The target was nicotinamide-nucleotide amidohydrolase PncC.

Target sequence: MAEKEKVTACLILIGNEILSGRTKDKNLSFLATGLNEIGIQMLEARVIPDIREKIVDTINECRAEFDYVFTTGGIGPTHDDITSECVAEAFGVGMYRDQSIVDLLNSYMKGRGRSEMNEARMRMATFPEGAVLIKNEVSAAPGYKMGNVFVMAGVPRIMQAMFEDAKVHLDGGKKVQARGLVVDLPEGTIAEPLSMIQSRFDGIDIGSYPQMREAGFRVSVVARGTDSEQLDQVIRDLIKSLRDIGGNPVEEDLATAQSQSHVDD

Starting nanobody (VHH), numbered sequentially along the chain: EVQLVESGGGLVQPGGSLTLSCAASGSDYIPFYMAWYRQAPGKKRELVAGIYIMGKPKYMDSVKGRFTISRDNAKNSVYLQMNSLRAEDTAVYYCAAEEWYDYSERQYWGQGTLVTVSS

Co-folded model of the target and the binder:
Amino acid sequence: MAEKEKVTACLILIGNEILSGRTKDKNLSFLATGLNEIGIQMLEARVIPDIREKIVDTINECRAEFDYVFTTGGIGPTHDDITSECVAEAFGVGMYRDQSIVDLLNSYMKGRGRSEMNEARMRMATFPEGAVLIKNEVSAAPGYKMGNVFVMAGVPRIMQAMFEDAKVHLDGGKKVQARGLVVDLPEGTIAEPLSMIQSRFDGIDIGSYPQMREAGFRVSVVARGTDSEQLDQVIRDLIKSLRDIGGNPVEEDLATAQSQSHVDD
Amino acid sequence: EVQLVESGGGLVQPGGSLTLSCAASGSDYIPFYMAWYRQAPGKKRELVAGIYIMGKPKYMDSVKGRFTISRDNAKNSVYLQMNSLRAEDTAVYYCAAEEWYDYSERQYWGQGTLVTVSS
């Protein structure tokens, strides 16, 4: 079976919590990383409000444009959680309540006798007709897919569990690889050489990332693409061009450098 | 407001056993995740074991096979069965509970219970 060159994805972050600034999103970086490991490129992320027309239109636009669409948020227990209703509308289908999920929720998430809590659980067991449920080991409420649209929770640990179980439904393309170097020249000085090399390699994206220093210059240059031979040639060309203008480029192990730059507390 | 009360700490000989208990009170909600952390003198607090509402556990490597975490959702309680205790298990053990919100989690802590493993 021929391997598809490029498999693309979009993330739709649904919720005013993100838009208001009350919560920093952690789902984009996790999902983009996880998709890259299986050869799927996250090309776009959108943050939208909990508004029916906006959700429906965005889902329809993205499911037509990308190979996979992921949504987070709006599948919780409250009346503000309207994502599933919007997915059903986008696909032109009705909704159904899954009795096995109702029974599962009742067995693990005992209510305190309040009718609002029971209705909340029923909402989490109600899905678009035709949904393929994607169960996970950490929450009773499952994620699901409709066509190429994967619907997941907004809470990072729940979303991460849902993604791990969703992977069996994903077929990736060629994995994006990266090569890096560091050079002791200002970013403005290296801009033209980088641009010229970029223009010669259609499948490779070259970026520069200057670093704050007390003295001198240090710019990290990263090339990304799926063709290993082209990536190697790009690095050789960069080294030569940067040396020709007086720099001292040194190849960088991106795994080591990325670990140090991503030390999060 | 959720309140967590630990119990079951004490002095035990190496190779012995203890059961830690933690009850959540002051809330009608069942926590999404409950866990035990520990902190030895001069060291950072570390996760020992956690358990999700669905019953899936996770353990730090050094306690796998010796410790068992469980929870009783009806009682909002979490338990840590500690067997084959070693001197290195000596620490203050803290119960934690987490509730989810749309994109975030809120964490609550107990006061801690001391476990001392000594001859």

All structures and binding effects were predicted computationally, and none was measured.

The binding outlook for nanobody variant M54T/E98A/R106Y was predicted to be strongly negative relative to the starting design. In CDR2, M54 had rested against target L104, Y108 and the E137–A140 loop. In CDR3, E98 had formed a salt bridge with target R157, while R106 had no stable partner. The variant could not be placed reliably. Alanine cannot keep the salt bridge, but its share of the loss was not isolated. The starting design remained the current lead.

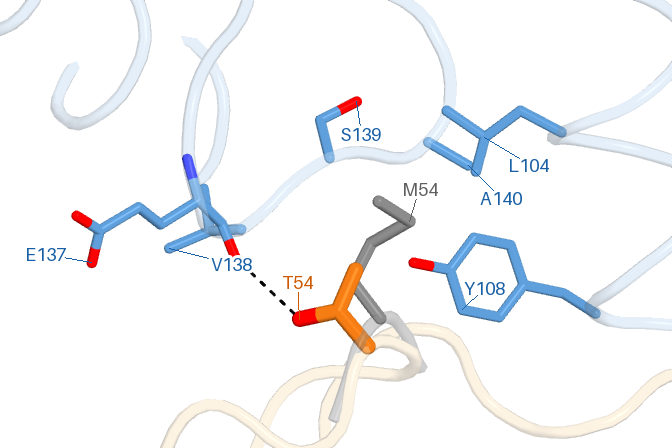
Binder M54T beside target L104, Y108 and E137–A140, with the old side chain in gray, the new one in orange and target residues in blue. Each close-up shows one of several predicted models, with close polar atoms joined by dashes; a bond that most other predictions lack is treated as absent in the text.

Variant F32Y/M54K/D102S was predicted to bind more loosely than the current lead. Binder F32 had contacted target I158, and D102 had made a backbone hydrogen bond with target V155 while lying near the like charges of target E17 and D81. No dependable binding mode emerged. Lysine may have been a poor replacement for M54 on its partly hydrophobic patch.

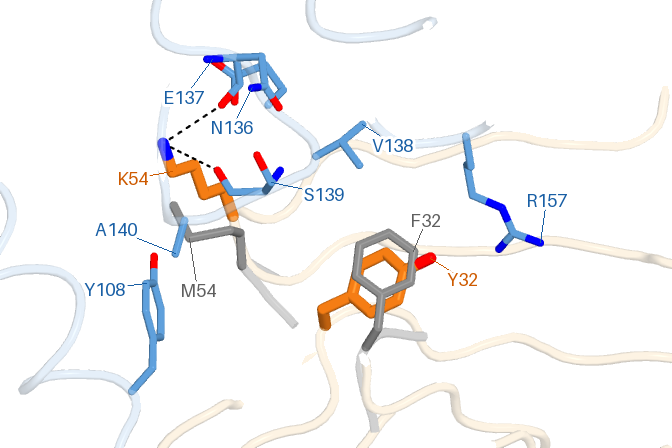
Binder M54K and F32Y with target Y108, N136–A140 and R157.

Modelled target engagement was greatly reduced by I30A/Y33F/Y52D. Binder I30 had lain against target M109 and K110, Y33 against target R157, and Y52 against target V138. The new contacts were uncertain. Alanine offers less packing surface, and aspartate would put a charge beside a nonpolar valine, so either could have contributed.

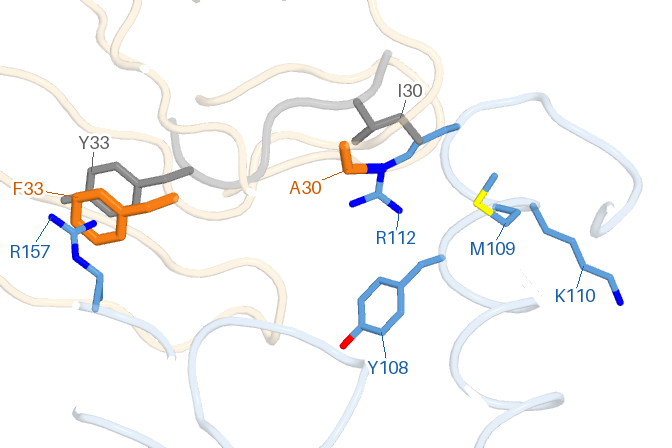
Binder I30A and Y33F with target Y108, M109, K110, R112 and R157.

With Y33R/M54V/S104G, the computed association with the target seemed to deteriorate, and the geometry of the complex was unresolved. Glycine cannot supply the side-chain hydrogen bond that binder S104 had made to target E17, and valine has less reach than M54. Arginine in place of Y33 may also have been repelled by target R157.

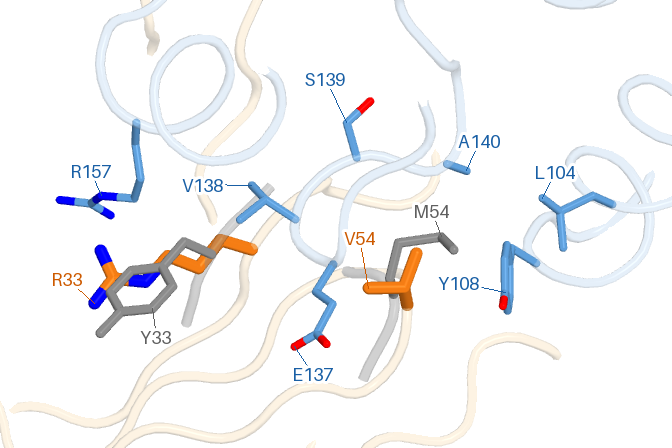
Binder M54V and Y33R with target L104, Y108, E137–A140 and R157.

Modelling indicated that Y29F/W100R/D102L weakened the interface. Binder Y29 had only grazed target R112 and R114, whereas W100 had packed against target V155 and I158. Arginine would plausibly suit those nonpolar residues poorly, as leucine would the acidic surroundings of binder position 102, but there was no reliable structure to support either inference.

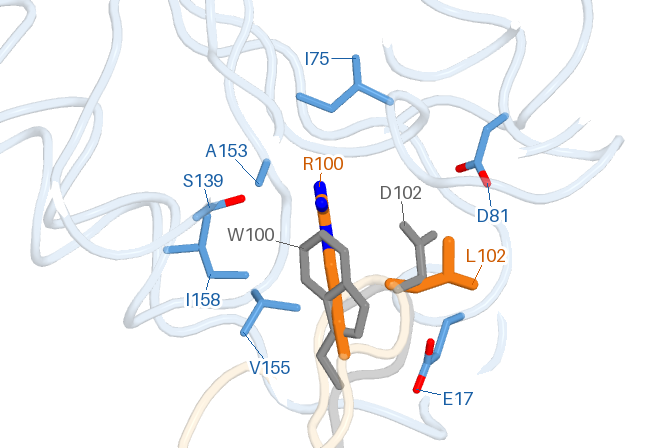
Binder D102L and W100R with target E17, I75, D81, V155 and I158.

The predicted binding outlook for M54R/W100F/E105Q was negative. Binder E105 had contacted target V155 and formed a salt bridge with target R157, which neutral glutamine cannot retain. The variant also had a smaller ring at position 100 and a charge at position 54. Its placement was uncertain, and these effects could not be separated.

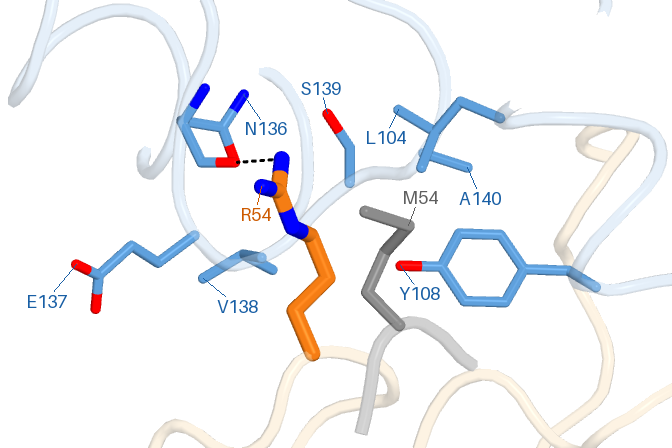
Binder M54R with target L104, Y108 and N136–A140.

Variant E98W/Y101L/D102Y was expected to bind far more loosely than the current lead, and it adopted no trustworthy orientation. Binder Y101 had made only marginal contact with target V155. The larger chemical changes put bulky aromatic groups in place of E98, beside target R157, and D102, beside target E17 and D81, possibly crowding the CDR3 interface.

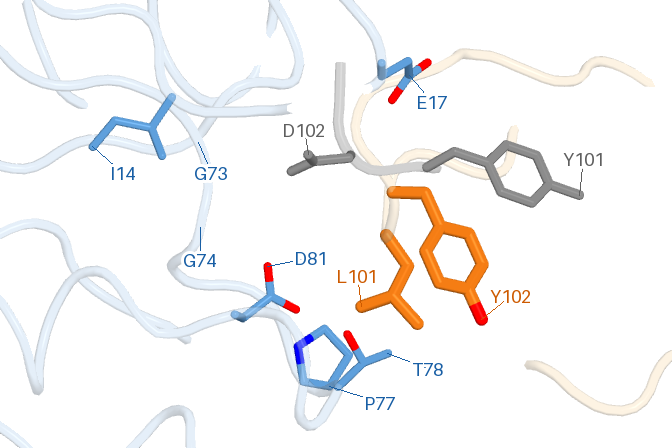
Binder D102Y and Y101L, with the variant overlaid on the earlier design's pose, near target E17, G73, G74, P77, T78 and D81.

Predicted engagement fell sharply with S27K/Y103F/E105K. Binder S27 had merely brushed target R112, but Y103 had nestled among target I14, I18, T23, T72, G73 and G154, hydrogen bonding to I14 and T72. The new arrangement could not be established. Loss of the tyrosine hydroxyl and charge reversal at binder position 105, beside target R157, were both plausible causes.

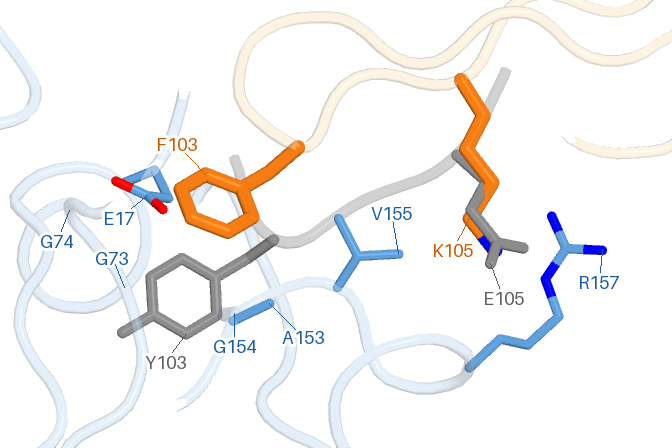
Binder Y103F and E105K with target E17, G73, G74, A153–V155 and R157.

With Y52F/I53P/Y103H, the modelled association appeared to weaken, and no well-defined complex was obtained. Binder Y52 had rested on target V138, and I53 had lightly touched target Y108 and V138. Proline may have distorted CDR2, while the smaller, more polar histidine may have filled the site of binder Y103 less well.

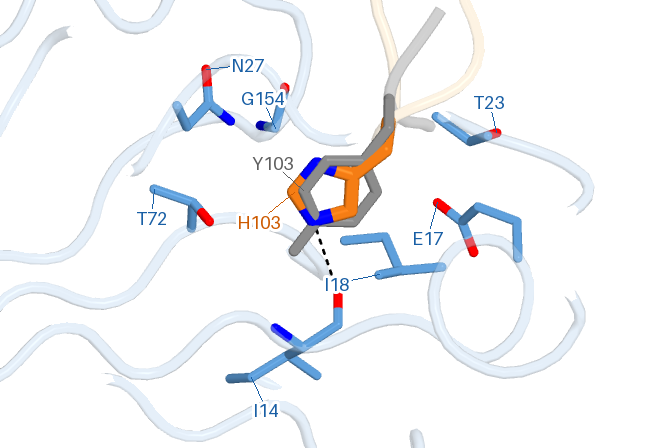
Binder Y103H with target I14, E17, I18, T23, N27, T72 and G154.

Modelling indicated that S27D/F32Y/S104D strengthened the interface. Binder D27 gained a backbone hydrogen bond to target R114. Y32 kept the contact with target I158, reached target V138 and hydrogen bonded to target R157. At binder position 104, the hydrogen bond to target E17 gave way to bonding and packing with target T23, while Y103 lost its backbone bond to target E17. The new polar contacts may together have outweighed these losses. All three substitutions were carried forward as the current lead.

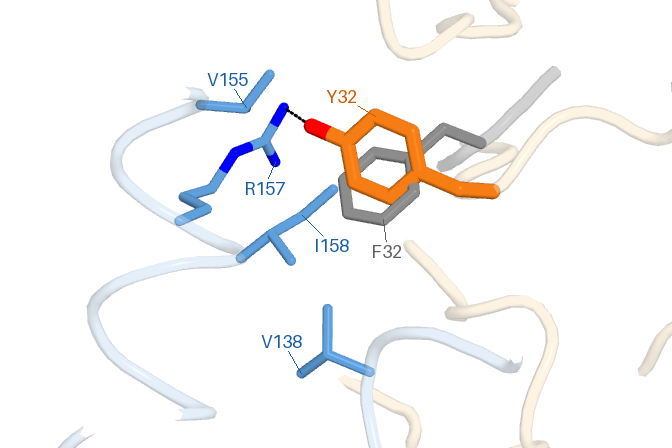
Binder F32Y with target V138, V155, R157 and I158.

The computed binding outlook for M54T/E98R/E105D was roughly neutral. Binder T54 gave up methionine's packing on target L104, S139 and A140 but hydrogen bonded to the backbone of target E137. Neither R98 nor D105 kept its predecessor's salt bridge to target R157, although R98 packed against it despite the like charge. Binder Y32 and D104 lost hydrogen bonds, while Y103 regained its bond to target E17 and reached target L13. Gains and losses apparently balanced, and the current lead was retained.

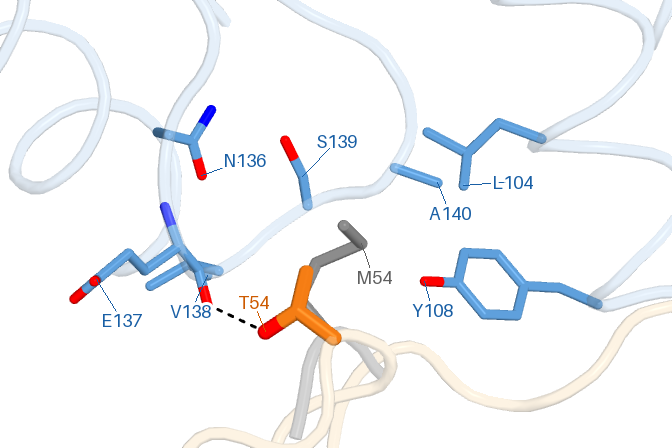
Binder M54T with target L104, Y108 and N136–A140.

Variant K58E/E98R/D102S was predicted to bind more tightly than the current lead. Binder D102 had sat near the acidic target residues E17 and D81. S102 instead hydrogen bonded to target E17 and made backbone bonds with target G154 and V155. E58 only skimmed target R157, which now faced a like charge in R98 and lost its polar links to binder Y32 and E105. In CDR1, D28 engaged target N118 and I30 reached target M117. Relief of acidic repulsion may have helped, although D102S had not been sufficient within F32Y/M54K/D102S. The variant became the current lead.

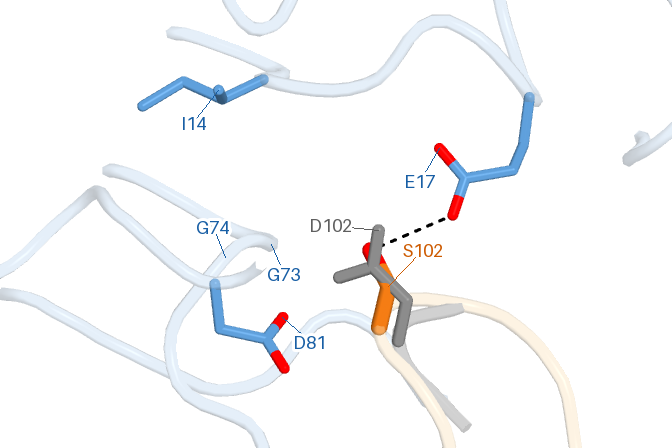
Binder D102S with target I14, E17, G73, G74 and D81.

Modelled engagement was reduced by M54T/E105D/Q107L. Binder T54 again exchanged broader packing for a hydrogen bond to the backbone of target E137. D105 scarcely reached target V155, on which E105 had rested, and binder position 107 had no persistent contact before or after. E58 gained a salt bridge with target R157, but D28, I30 and W100 lost packing on target N118, M117 and V155, respectively. This thinner packing may explain the result, and the substitutions were not kept.

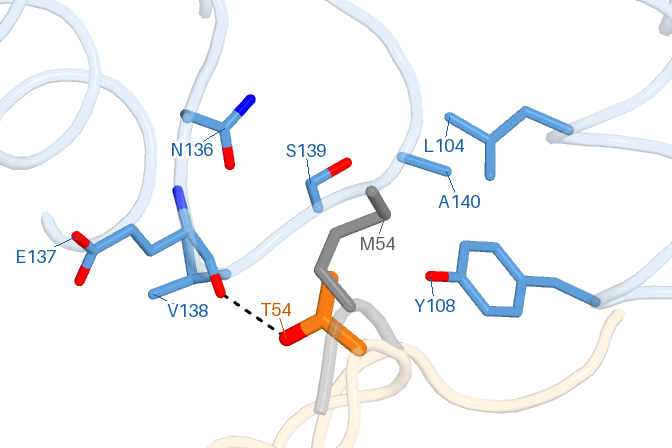
Binder M54T alongside target L104, Y108 and N136–A140.

With P31I/M54T/E105D, the predicted association seemed to improve. Neither proline nor isoleucine at binder position 31 contacted the target steadily. T54 bonded to the backbone of target E137, and D105 kept the packing on target V155. Binder D28 exchanged its contacts with target R114 and N118 for a salt bridge with target R112, while Y29 settled against target P77 and T78. The preceding variant shared M54T/E105D, so the difference lay in adding P31I, omitting Q107L, or both. Removing proline may have let CDR1 rearrange. This variant became the current lead.

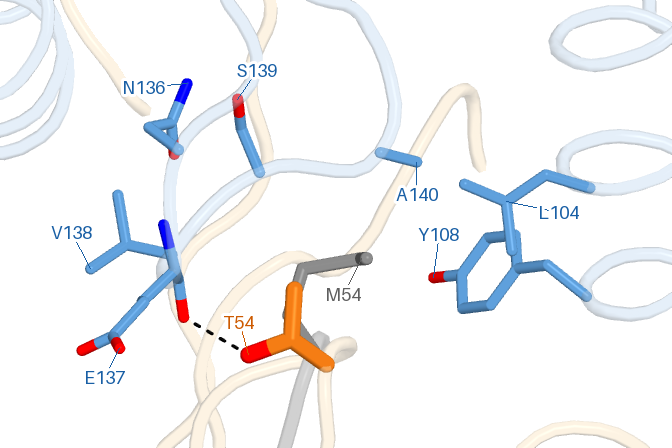
Binder M54T near target L104, Y108 and N136–A140.

Modelling indicated that D27S/Y29F/Q107G greatly weakened the interface. Binder D27 had formed a salt bridge with target R114 and touched target M117. Y29 had lain against target P77, T78, M117 and A120, with a backbone hydrogen bond to target R121. Neither replacement held a stable contact, and binder position 107 still had none. The nanobody shifted on the target, and new contacts, including a salt bridge from D28 to target R121, evidently did not compensate. This suggested that D27, Y29 or both had helped to anchor CDR1.

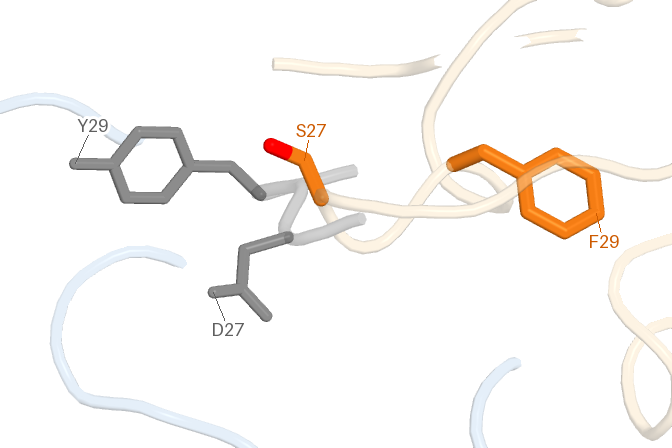
Binder Y29F and D27S, with the earlier binder overlaid on the new pose.

The predicted binding outlook for I30D/Y52M/Y103L was strongly negative. Binder I30 had packed against target R121 and M124, whereas D30 found no lasting partner. M52 preserved the contact with target V138. L103 still touched target E17 and G154 but lost the rest of tyrosine's packing and its hydrogen bonds to target D25, N27, T72 and V155. Binder D28 and Y29 also lost contacts. The decline probably reflected both an underfilled site around position 103 and a loosened CDR1.

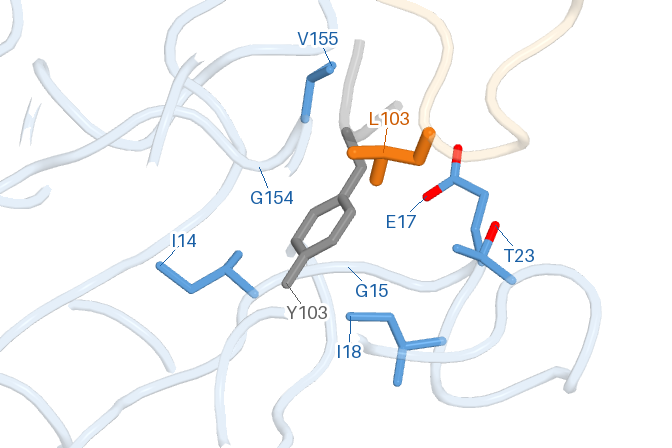
Binder Y103L with target I14, G15, E17, I18, T23, G154 and V155.

Variant D27S/Y33F/T54M was expected to bind more loosely than the current lead. Binder S27 made a backbone hydrogen bond to target R114 in place of the salt bridge, and F33 still rested on target R157. M54 recovered its broad packing but lacked threonine's bond to the backbone of target E137. D28 lost its salt bridge with target R112, and Y29 withdrew from target M117 and A120. These CDR1 losses may have outweighed the contacts gained by M54, S102 and Y103, and the current lead stood.

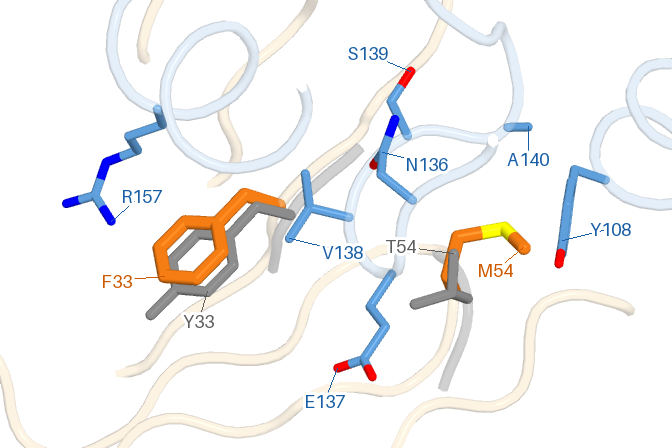
Binder T54M and Y33F with target Y108, N136–A140 and R157.

The best design overall carried S27D/P31I/F32Y/M54T/K58E/E98R/D102S/S104D/E105D. It was predicted to bind far better than the starting nanobody, and its interface was modelled with confidence.

Final sequence: EVQLVESGGGLVQPGGSLTLSCAASGDDYIIYYMAWYRQAPGKKRELVAGIYITGKPEYMDSVKGRFTISRDNAKNSVYLQMNSLRAEDTAVYYCAAREWYSYDDRQYWGQGTLVTVSS

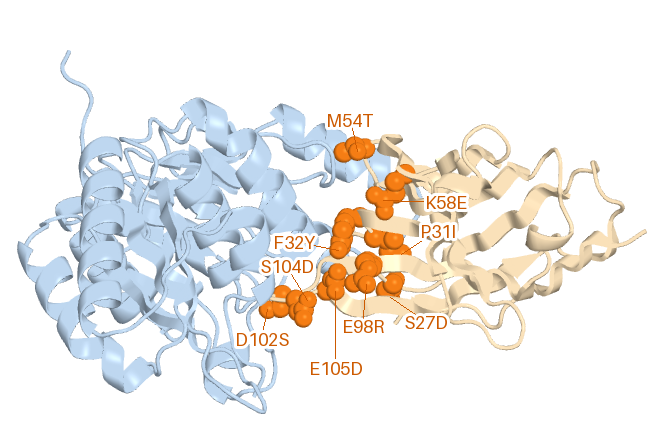
The whole final complex, with the target in pale blue, the binder in pale orange and side chains that differ from the start as orange spheres.

The predictions favored a binder with large aromatic side chains in CDR3. W100 lay against a mostly nonpolar target surface that included I75, M124, A141, A153, V155 and I158. Y103 combined ring packing on target I14 and I18 with hydrogen bonds to target D25, N27 and T72. Between them, a small, neutral hydrogen-bonding residue at position 102 appeared to suit target E17, while D104 and D105 rested on target T23 and V155.

In CDR1, the favored pattern placed acidic residues at positions 27 and 28 opposite target R114 and R112, tyrosine at 29 against target P77 and M117, and a hydrophobic residue at 30 against target M124. Aromatic residues at 32 and 33 covered the region around target R157. In CDR2, Y52, I53, T54 and K56 engaged target E137–S139 through packing, a hydrogen bond and a salt bridge, although the value of threonine at 54 depended on the accompanying substitutions.

The predictions disfavored every variant that replaced binder Y29, I30, Y33, Y52, W100 or Y103, as well as those with a positive charge at 54, a bulky residue at 102 or a reversion of D27. The original salt bridges to target R157, by contrast, appeared dispensable. Because substitutions were always made in groups, these preferences for individual positions remained inferences.